Researcher: Our antibody Fv covers a stretch of strands and neighbouring loops on a DUF4268 domain-containing protein from Flavobacteriales, a surface mixing charged and hydrophobic side chains.

The target: MWLEEFKDWIIVNYPILKEDIRQSPREIAKQSIVIDFENDFEIKRFTVWDDFSCVYESIIIETEKINVLKRQEFKSIEELKVIFDYFYNN

The starting binder: VH: QVQLQETGGGLVQPGGSMKISCVTSGFDPNVDYTSWVRQSPGKGLEWVAEIRLILGRPTTYYAPSVKGRFTVSRDDSQNMVYLQMNNLRAEDTGIYYCAQYPPSLLAAAYWGQGTTVTVSS VL: DIVLTQTPLTLPVSPGQRATISCRASQSVDNLGLNLLNWYQQKPGQPPKLLVHAGSNLASGVPARFSGSGSGTDFTLTIHPVEPEDFATYYCQQTREFPFTFGGGTKLEIK

Co-folded model of the target and the binder:
Amino acid sequence: MWLEEFKDWIIVNYPILKEDIRQSPREIAKQSIVIDFENDFEIKRFTVWDDFSCVYESIIIETEKINVLKRQEFKSIEELKVIFDYFYNN
Amino acid sequence: QVQLQETGGGLVQPGGSMKISCVTSGFDPNVDYTSWVRQSPGKGLEWVAEIRLILGRPTTYYAPSVKGRFTVSRDDSQNMVYLQMNNLRAEDTGIYYCAQYPPSLLAAAYWGQGTTVTVSS
Amino acid sequence: DIVLTQTPLTLPVSPGQRATISCRASQSVDNLGLNLLNWYQQKPGQPPKLLVHAGSNLASGVPARFSGSGSGTDFTLTIHPVEPEDFATYYCQQTREFPFTFGGGTKLEIK
Repeated sequence: MWLEEFKDWIIVNYPILKEDIRQSPREIAKQSIVIDFENDFEIKRFTVWDDFSCVYESIIIETEKINVLKRQEFKSIEELKVIFDYFYNN
Repeated sequence: QVQLQETGGGLVQPGGSMKISCVTSGFDPNVDYTSWVRQSPGKGLEWVAEIRLILGRPTTYYAPSVKGRFTVSRDDSQNMVYLQMNNLRAEDTGIYYCAQYPPSLLAAAYWGQGTTVTVSS
Repeated sequence: DIVLTQTPLTLPVSPGQRATISCRASQSVDNLGLNLLNWYQQKPGQPPKLLVHAGSNLASGVPARFSGSGSGTDFTLTIHPVEPEDFATYYCQQTREFPFTFGGGTKLEIK
């Protein structure tokens, strides 16, 4: 249940996001976690699936321009943490 | 087992209004994006509108050709997505598909069978 | 809006031949190395079917005779060998920027 480990890691390291984590319903075969966050300028989303893939995206609120849209595969939860840290802080 | 089915199409006069619906199942409404795509006879495909659920809120995007006239909405308790079409024009005539964009693919992976909207006097 | 221009409009081929369909974008559809260009097949009376996403990735269940290639503004769908069931209309679509525009279509016809 490494998705659950990642969720717990987010709550510990990014407690402000605690209420903005969504997990897929258990009956959905491809499990996912979605983390939404926004600032004054962008809506940002990080989605991770149990098949070791993630997508992260941001859209500029005022213009509706897509700023970042990246799909990435990873091999470990440690790699996933690095990807999330980079996206969150940039 | 993603399934999409459109309903509510028919004949409408120019300047009229119509609401079409898409029943959805087998996907995660918090993750997957739902779009309306139309196709007119002899023309290609045109993306019309999209609805996402971001921070627990509906967030919508529109093609310039329909912005201000069309409104996309959703009712997750009924697994429904709607397209309200106002001030309809002849060029709005076509087959309207709802489509599902899994963010893992960034492409319309699932499509309904379509419902036909005809705008004619 | 990103305009997608498909060529040719109509492509007559015989079964067993190679079909090559081009899609050119008015501006780059790349985002951080991801080419946000998709290909769809549509047969009469049916909805479109996803063939290729992200420029070159085959969708689940799509035969290996289909391939997507290209980057930035120039993309190609290749079918080799063409089978009788492949006669249909093919559309490209970009998902780089709203509105998510489609190409005008290429009708693959039996020669």

Modeller: Numbering runs sequentially along each chain. Every structure and binding outcome here is a prediction from a modelled interface, not a measurement.

Researcher: Light-chain N57, in CDR-L2, has no steady target contact. How does N57R alter the interaction?

Modeller: The predicted interaction is diminished. The arginine sits near target R71, so like charges probably repel.

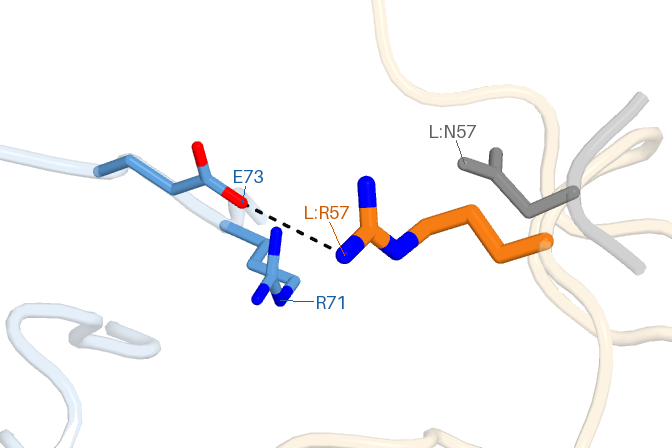
Light-chain N57R beside target R71 and E73, with the old side chain gray, the new one orange and target residues blue. Dashes in these pictures mark polar contacts in a single prediction; the text goes by what most predictions agree on, which may be fewer bonds.

Researcher: Heavy-chain G56, in CDR-H2, grazes target R22. What happens with G56D?

Modeller: Predicted binding is roughly unchanged. The aspartate forms a salt bridge with R22, perhaps only repaying the cost of shedding water.

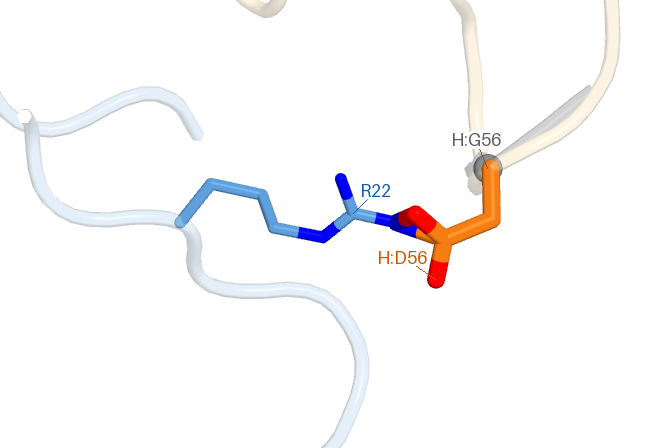
Heavy-chain G56D with target R22.

Researcher: Light-chain L32, in CDR-L1, rests against target K70 and hydrogen-bonds to it through the backbone. True or false: L32W would favor binding.

Modeller: False; modelled binding is about the same. Tryptophan adds packing on target V68 but loses the hydrogen bond, possibly an even trade.

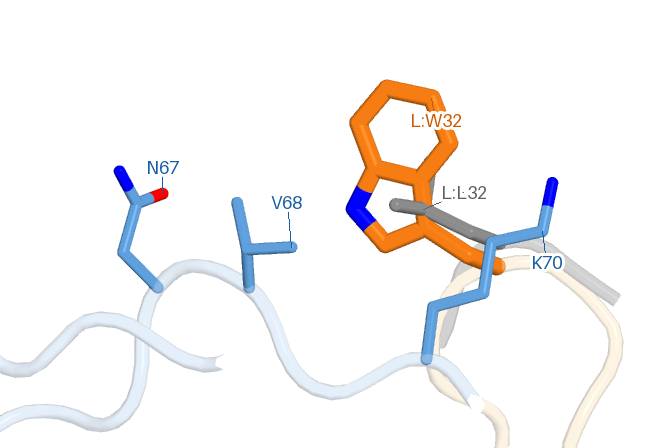
Light-chain L32W with target N67, V68 and K70.

Researcher: Light-chain L34, in the same loop, brushes target L69 and R71. Would L34D bind better or worse?

Modeller: Better, by prediction, and it becomes the running best. Aspartate packs against target K70, forms a salt bridge with it and hydrogen-bonds to the R71 backbone. An acid seems to suit this basic patch.

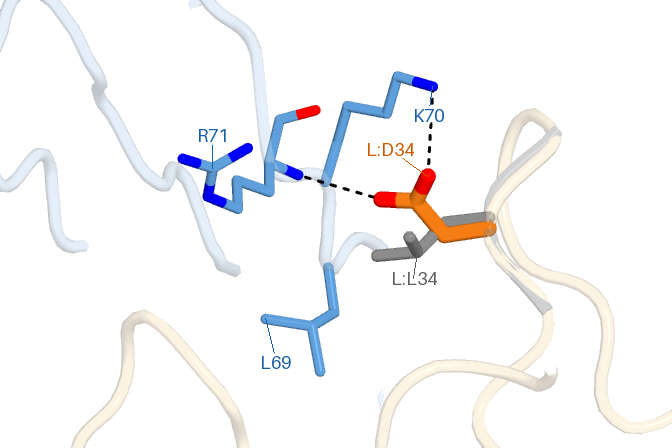
Light-chain L34D with target L69, K70 and R71.

Researcher: Light-chain F98, in CDR-L3, lies against target I59 and I66. What is the effect of F98L?

Modeller: The predicted interaction is greatly diminished. Leucine only skims target E64, apparently too small to replace the ring against those isoleucines.

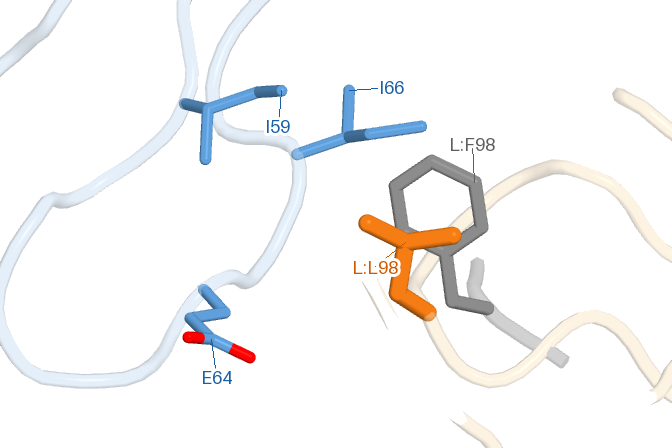
Light-chain F98L with target I59, E64 and I66.

Researcher: Heavy-chain D28 touches target P25, Y33 hydrogen-bonds to target E57, and I54 packs against target D36 and I43. What happens with heavy-chain D28G+Y33W+I54R?

Modeller: Predicted binding gets much weaker. The model cannot place this variant reliably, so its contacts offer no explanation.

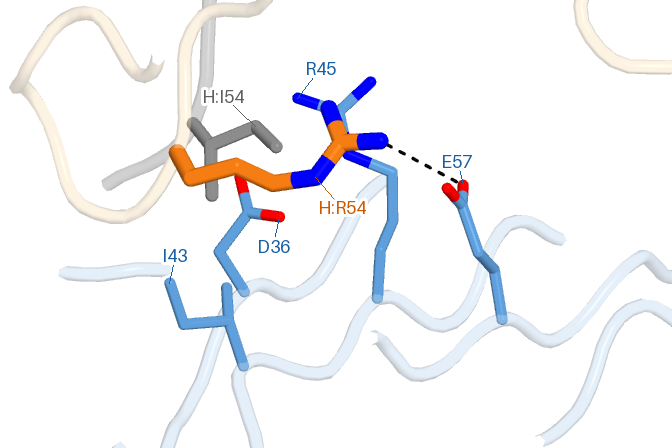
Heavy-chain I54R with target D36, I43, R45 and E57.

Researcher: Light-chain N31 contacts target V68 and L69, while heavy-chain I54 and light-chain L32 sit as before. True or false: heavy-chain I54Y with light-chain N31L+L32F would favor binding.

Modeller: False; predicted binding is about level. The tyrosine meets target I43 and R45 and hydrogen-bonds to E57, and the leucine keeps the asparagine's packing. The phenylalanine trades target K70 for V68, and heavy-chain K67 loses its salt bridge to target E64. Gains and losses may cancel.

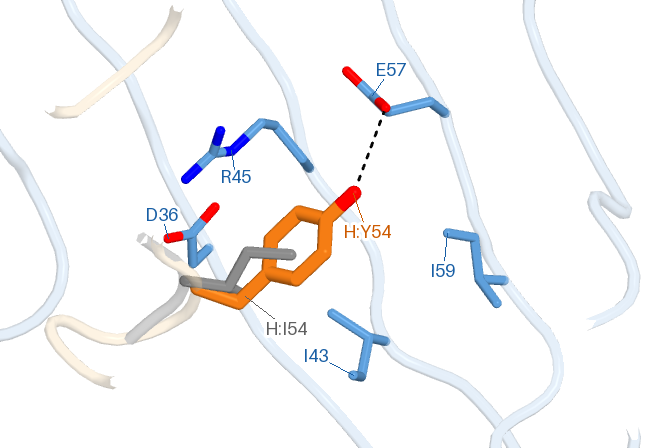
Heavy-chain I54Y with target D36, I43, R45, E57 and I59.

Researcher: Heavy-chain L55, in CDR-H2, lies against target D20, D36 and E38, with a backbone hydrogen bond to D36. Is L55F better or worse?

Modeller: Better; computed binding improves, and this joins light-chain L34D in the running best. Phenylalanine keeps those contacts and also reaches target F37, probably filling the site more fully. Heavy-chain Y33 gains a hydrogen bond to target R45, though heavy-chain R57 loses its salt bridge to target E38.

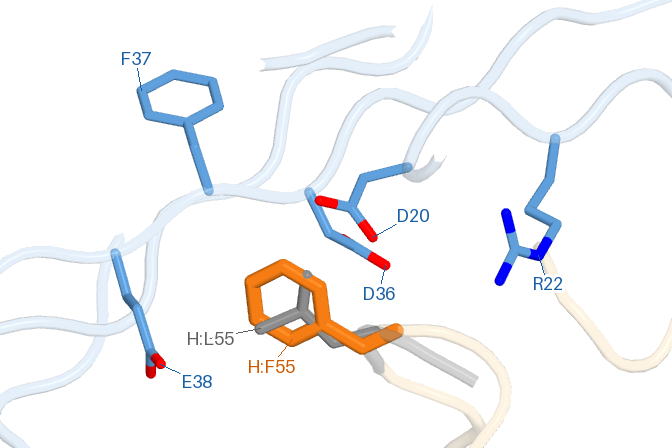
Heavy-chain L55F with target D20, R22, D36, F37 and E38.

Researcher: In this background, light-chain F98 rests on target I66. How does F98L alter the interaction here?

Modeller: It is greatly diminished in the prediction. Leucine holds no steady contact, and heavy-chain Y61 and K67 lose their contacts with target I59 and E64. The ring may brace this whole corner.

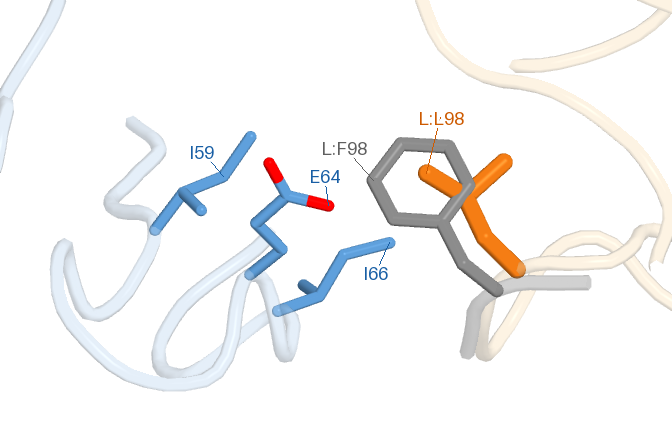
Light-chain F98L with target I59, E64 and I66.

Researcher: Heavy-chain F55 covers target D20 and D36 through E38, light-chain D34 pairs with target K70, and light-chain D30 has no steady partner. What happens with heavy-chain F55L and light-chain D30T+D34L?

Modeller: Predicted binding falls sharply. L55 keeps the same partners and T30 finds none, while L34 touches target L69 and R71 without the salt bridge or hydrogen bond. Undoing two helpful substitutions probably explains the drop, though their shares are unknown.

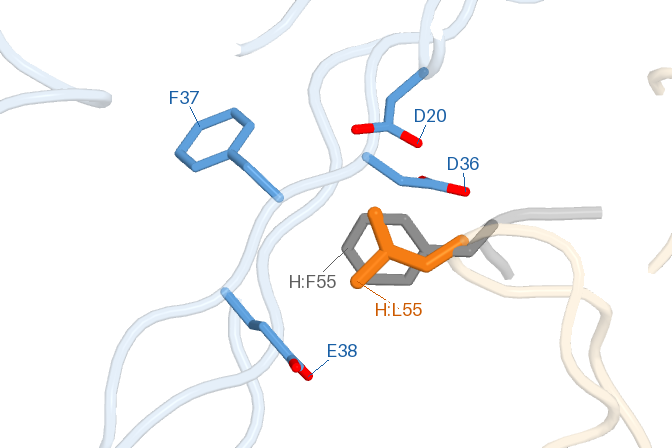
Heavy-chain F55L with target D20, D36, F37 and E38.

Researcher: Heavy-chain I54 now touches target I43, heavy-chain G56 grazes target R22 and D36, and light-chain D34 holds target K70. True or false: heavy-chain I54L+G56P with light-chain D34S would favor binding.

Modeller: False; it is predicted to disfavor binding strongly. Leucine adds contacts with target D36 and R45, but proline has no steady partner and serine cannot replace the salt bridge. That lost charge or a stiffened CDR-H2 could be responsible.

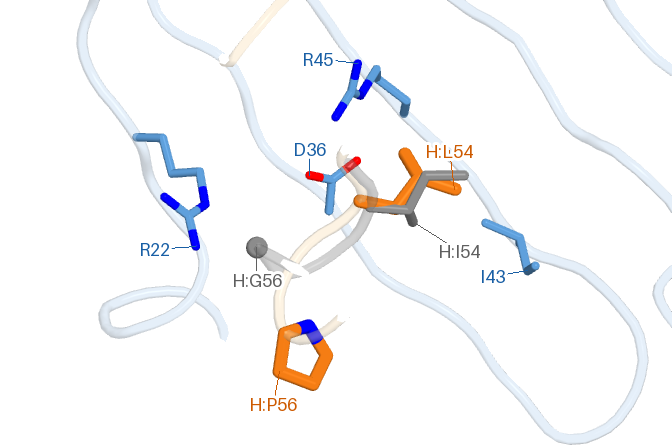
Heavy-chain I54L+G56P with target R22, D36, I43 and R45.

Researcher: In CDR-H1, heavy-chain N30 touches target R22 and makes a backbone hydrogen bond to R45, while heavy-chain V31 packs against target V34 and W49. Light-chain F98 rests on target I66. Is heavy-chain N30T+V31A with light-chain F98L better or worse?

Modeller: Far worse, as modelled. Threonine touches target R22 and V34 but loses the hydrogen bond, and alanine and leucine make only glancing contacts. Light-chain F100 also leaves target I66. F98L is the likeliest cause, given its effect alone.

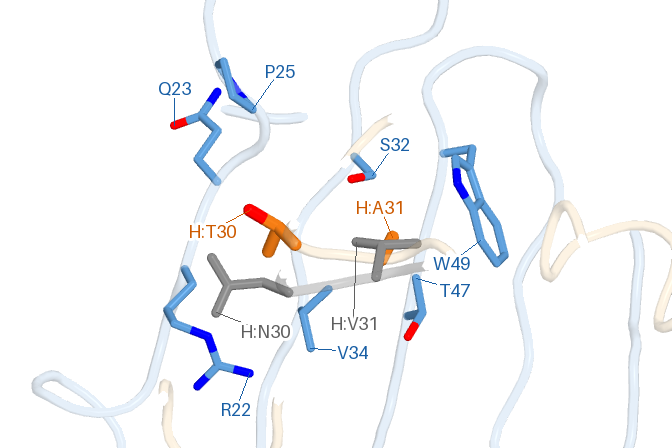
Heavy-chain N30T+V31A with target R22, S32, V34 and W49.

Researcher: Heavy-chain V31 sits as just described, heavy-chain A108 has no steady contact, and light-chain E97 skims target K65 and I66. What is the effect of heavy-chain V31A+A108M with light-chain E97D?

Modeller: The predicted interaction is enhanced, and all three enter the running best. The shorter acid forms a salt bridge with target K65 and hydrogen-bonds to the I66 backbone. Alanine makes little contact and methionine none that persists, while heavy-chain D28 gains a hydrogen bond to target S32 and heavy-chain P29 takes over packing on target P25. The aspartate plausibly helps, but no variant isolates it.

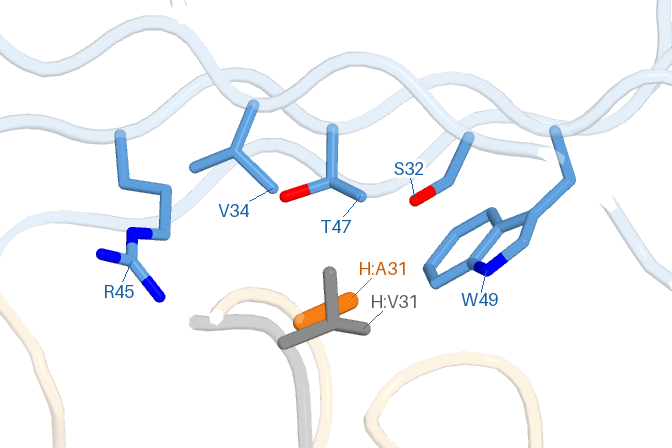
Heavy-chain V31A with target S32, V34, T47 and W49.

Researcher: Heavy-chain D28 now contacts target S24 and S32, Y33 hydrogen-bonds to target R45 and E57, and I54 touches target I43. What happens with heavy-chain D28Q+Y33H+I54E?

Modeller: Computed binding gets much weaker. Glutamine keeps the S32 bond and reaches target I28 and K30, but histidine and glutamate hardly engage, and light-chain D97 loses its salt bridge. Histidine may be too short to replace tyrosine, and glutamate may be unwelcome near target D36.

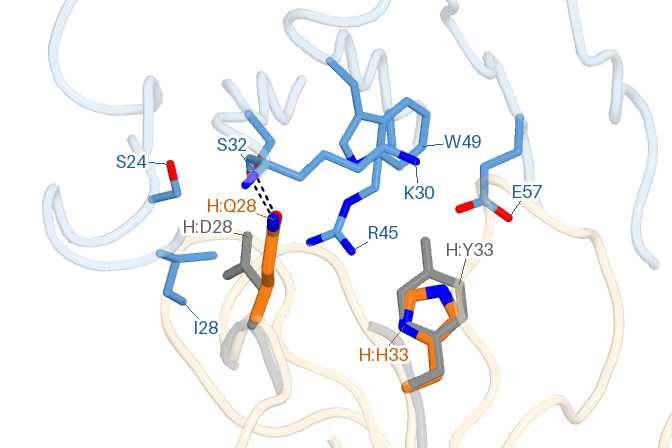
Heavy-chain D28Q+Y33H with target S24, I28, K30, S32, R45 and E57.

Researcher: Heavy-chain R52 forms a salt bridge with target E57, F55 covers target D20 and D36 through E38, and G56 grazes target R22 and D36. True or false: heavy-chain R52V+F55I+G56V would favor binding.

Modeller: False; predicted binding drops steeply. The salt bridge and position 55's packing and backbone bond disappear, and none of the new residues makes firm contact. Three β-branched side chains might also distort the loop.

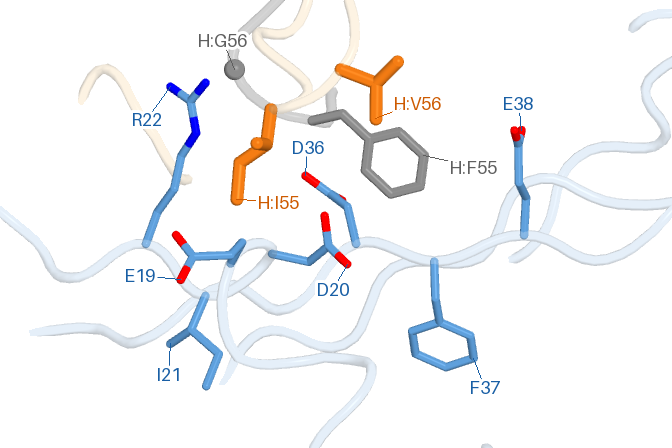
Heavy-chain F55I+G56V with target D20, R22, D36, F37 and E38.

Researcher: Which design is best overall?

Modeller: The one carrying heavy-chain V31A+L55F+A108M and light-chain L34D+E97D. It is predicted to bind far better than the start, with a confidently modelled interface.

Its sequence: VH: QVQLQETGGGLVQPGGSMKISCVTSGFDPNADYTSWVRQSPGKGLEWVAEIRLIFGRPTTYYAPSVKGRFTVSRDDSQNMVYLQMNNLRAEDTGIYYCAQYPPSLLAMAYWGQGTTVTVSS VL: DIVLTQTPLTLPVSPGQRATISCRASQSVDNLGDNLLNWYQQKPGQPPKLLVHAGSNLASGVPARFSGSGSGTDFTLTIHPVEPEDFATYYCQQTRDFPFTFGGGTKLEIK

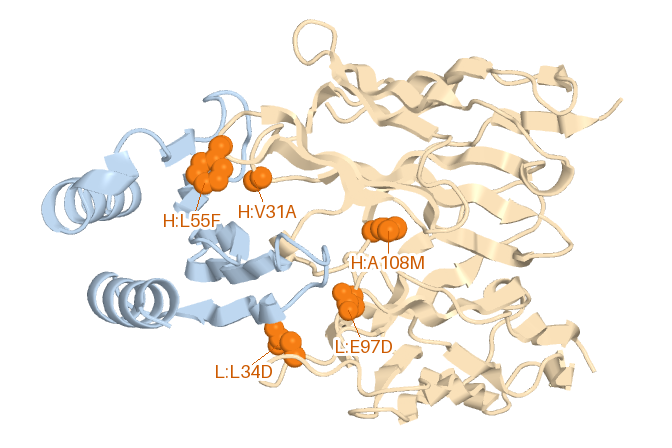
The final complex, with the target pale blue, the binder pale orange and side chains that differ from the start as orange spheres.

Researcher: What does this target want from a binder?

Modeller: The predictions favor aromatic rings at light-chain 98, against target I66, and heavy-chain 55, beside target F37. They favor aspartate at light-chain 34, facing target K70, and less certainly at light-chain 97, facing target K65. They also support keeping heavy-chain Y33 and R52 around target R45 and E57, though these changed only in combinations. Extra bulk at light-chain 32 or a salt bridge from heavy-chain 56 brings no clear gain. The things to avoid are shrinking light-chain F98, removing the acid at light-chain 34 and placing positive charge near target R71.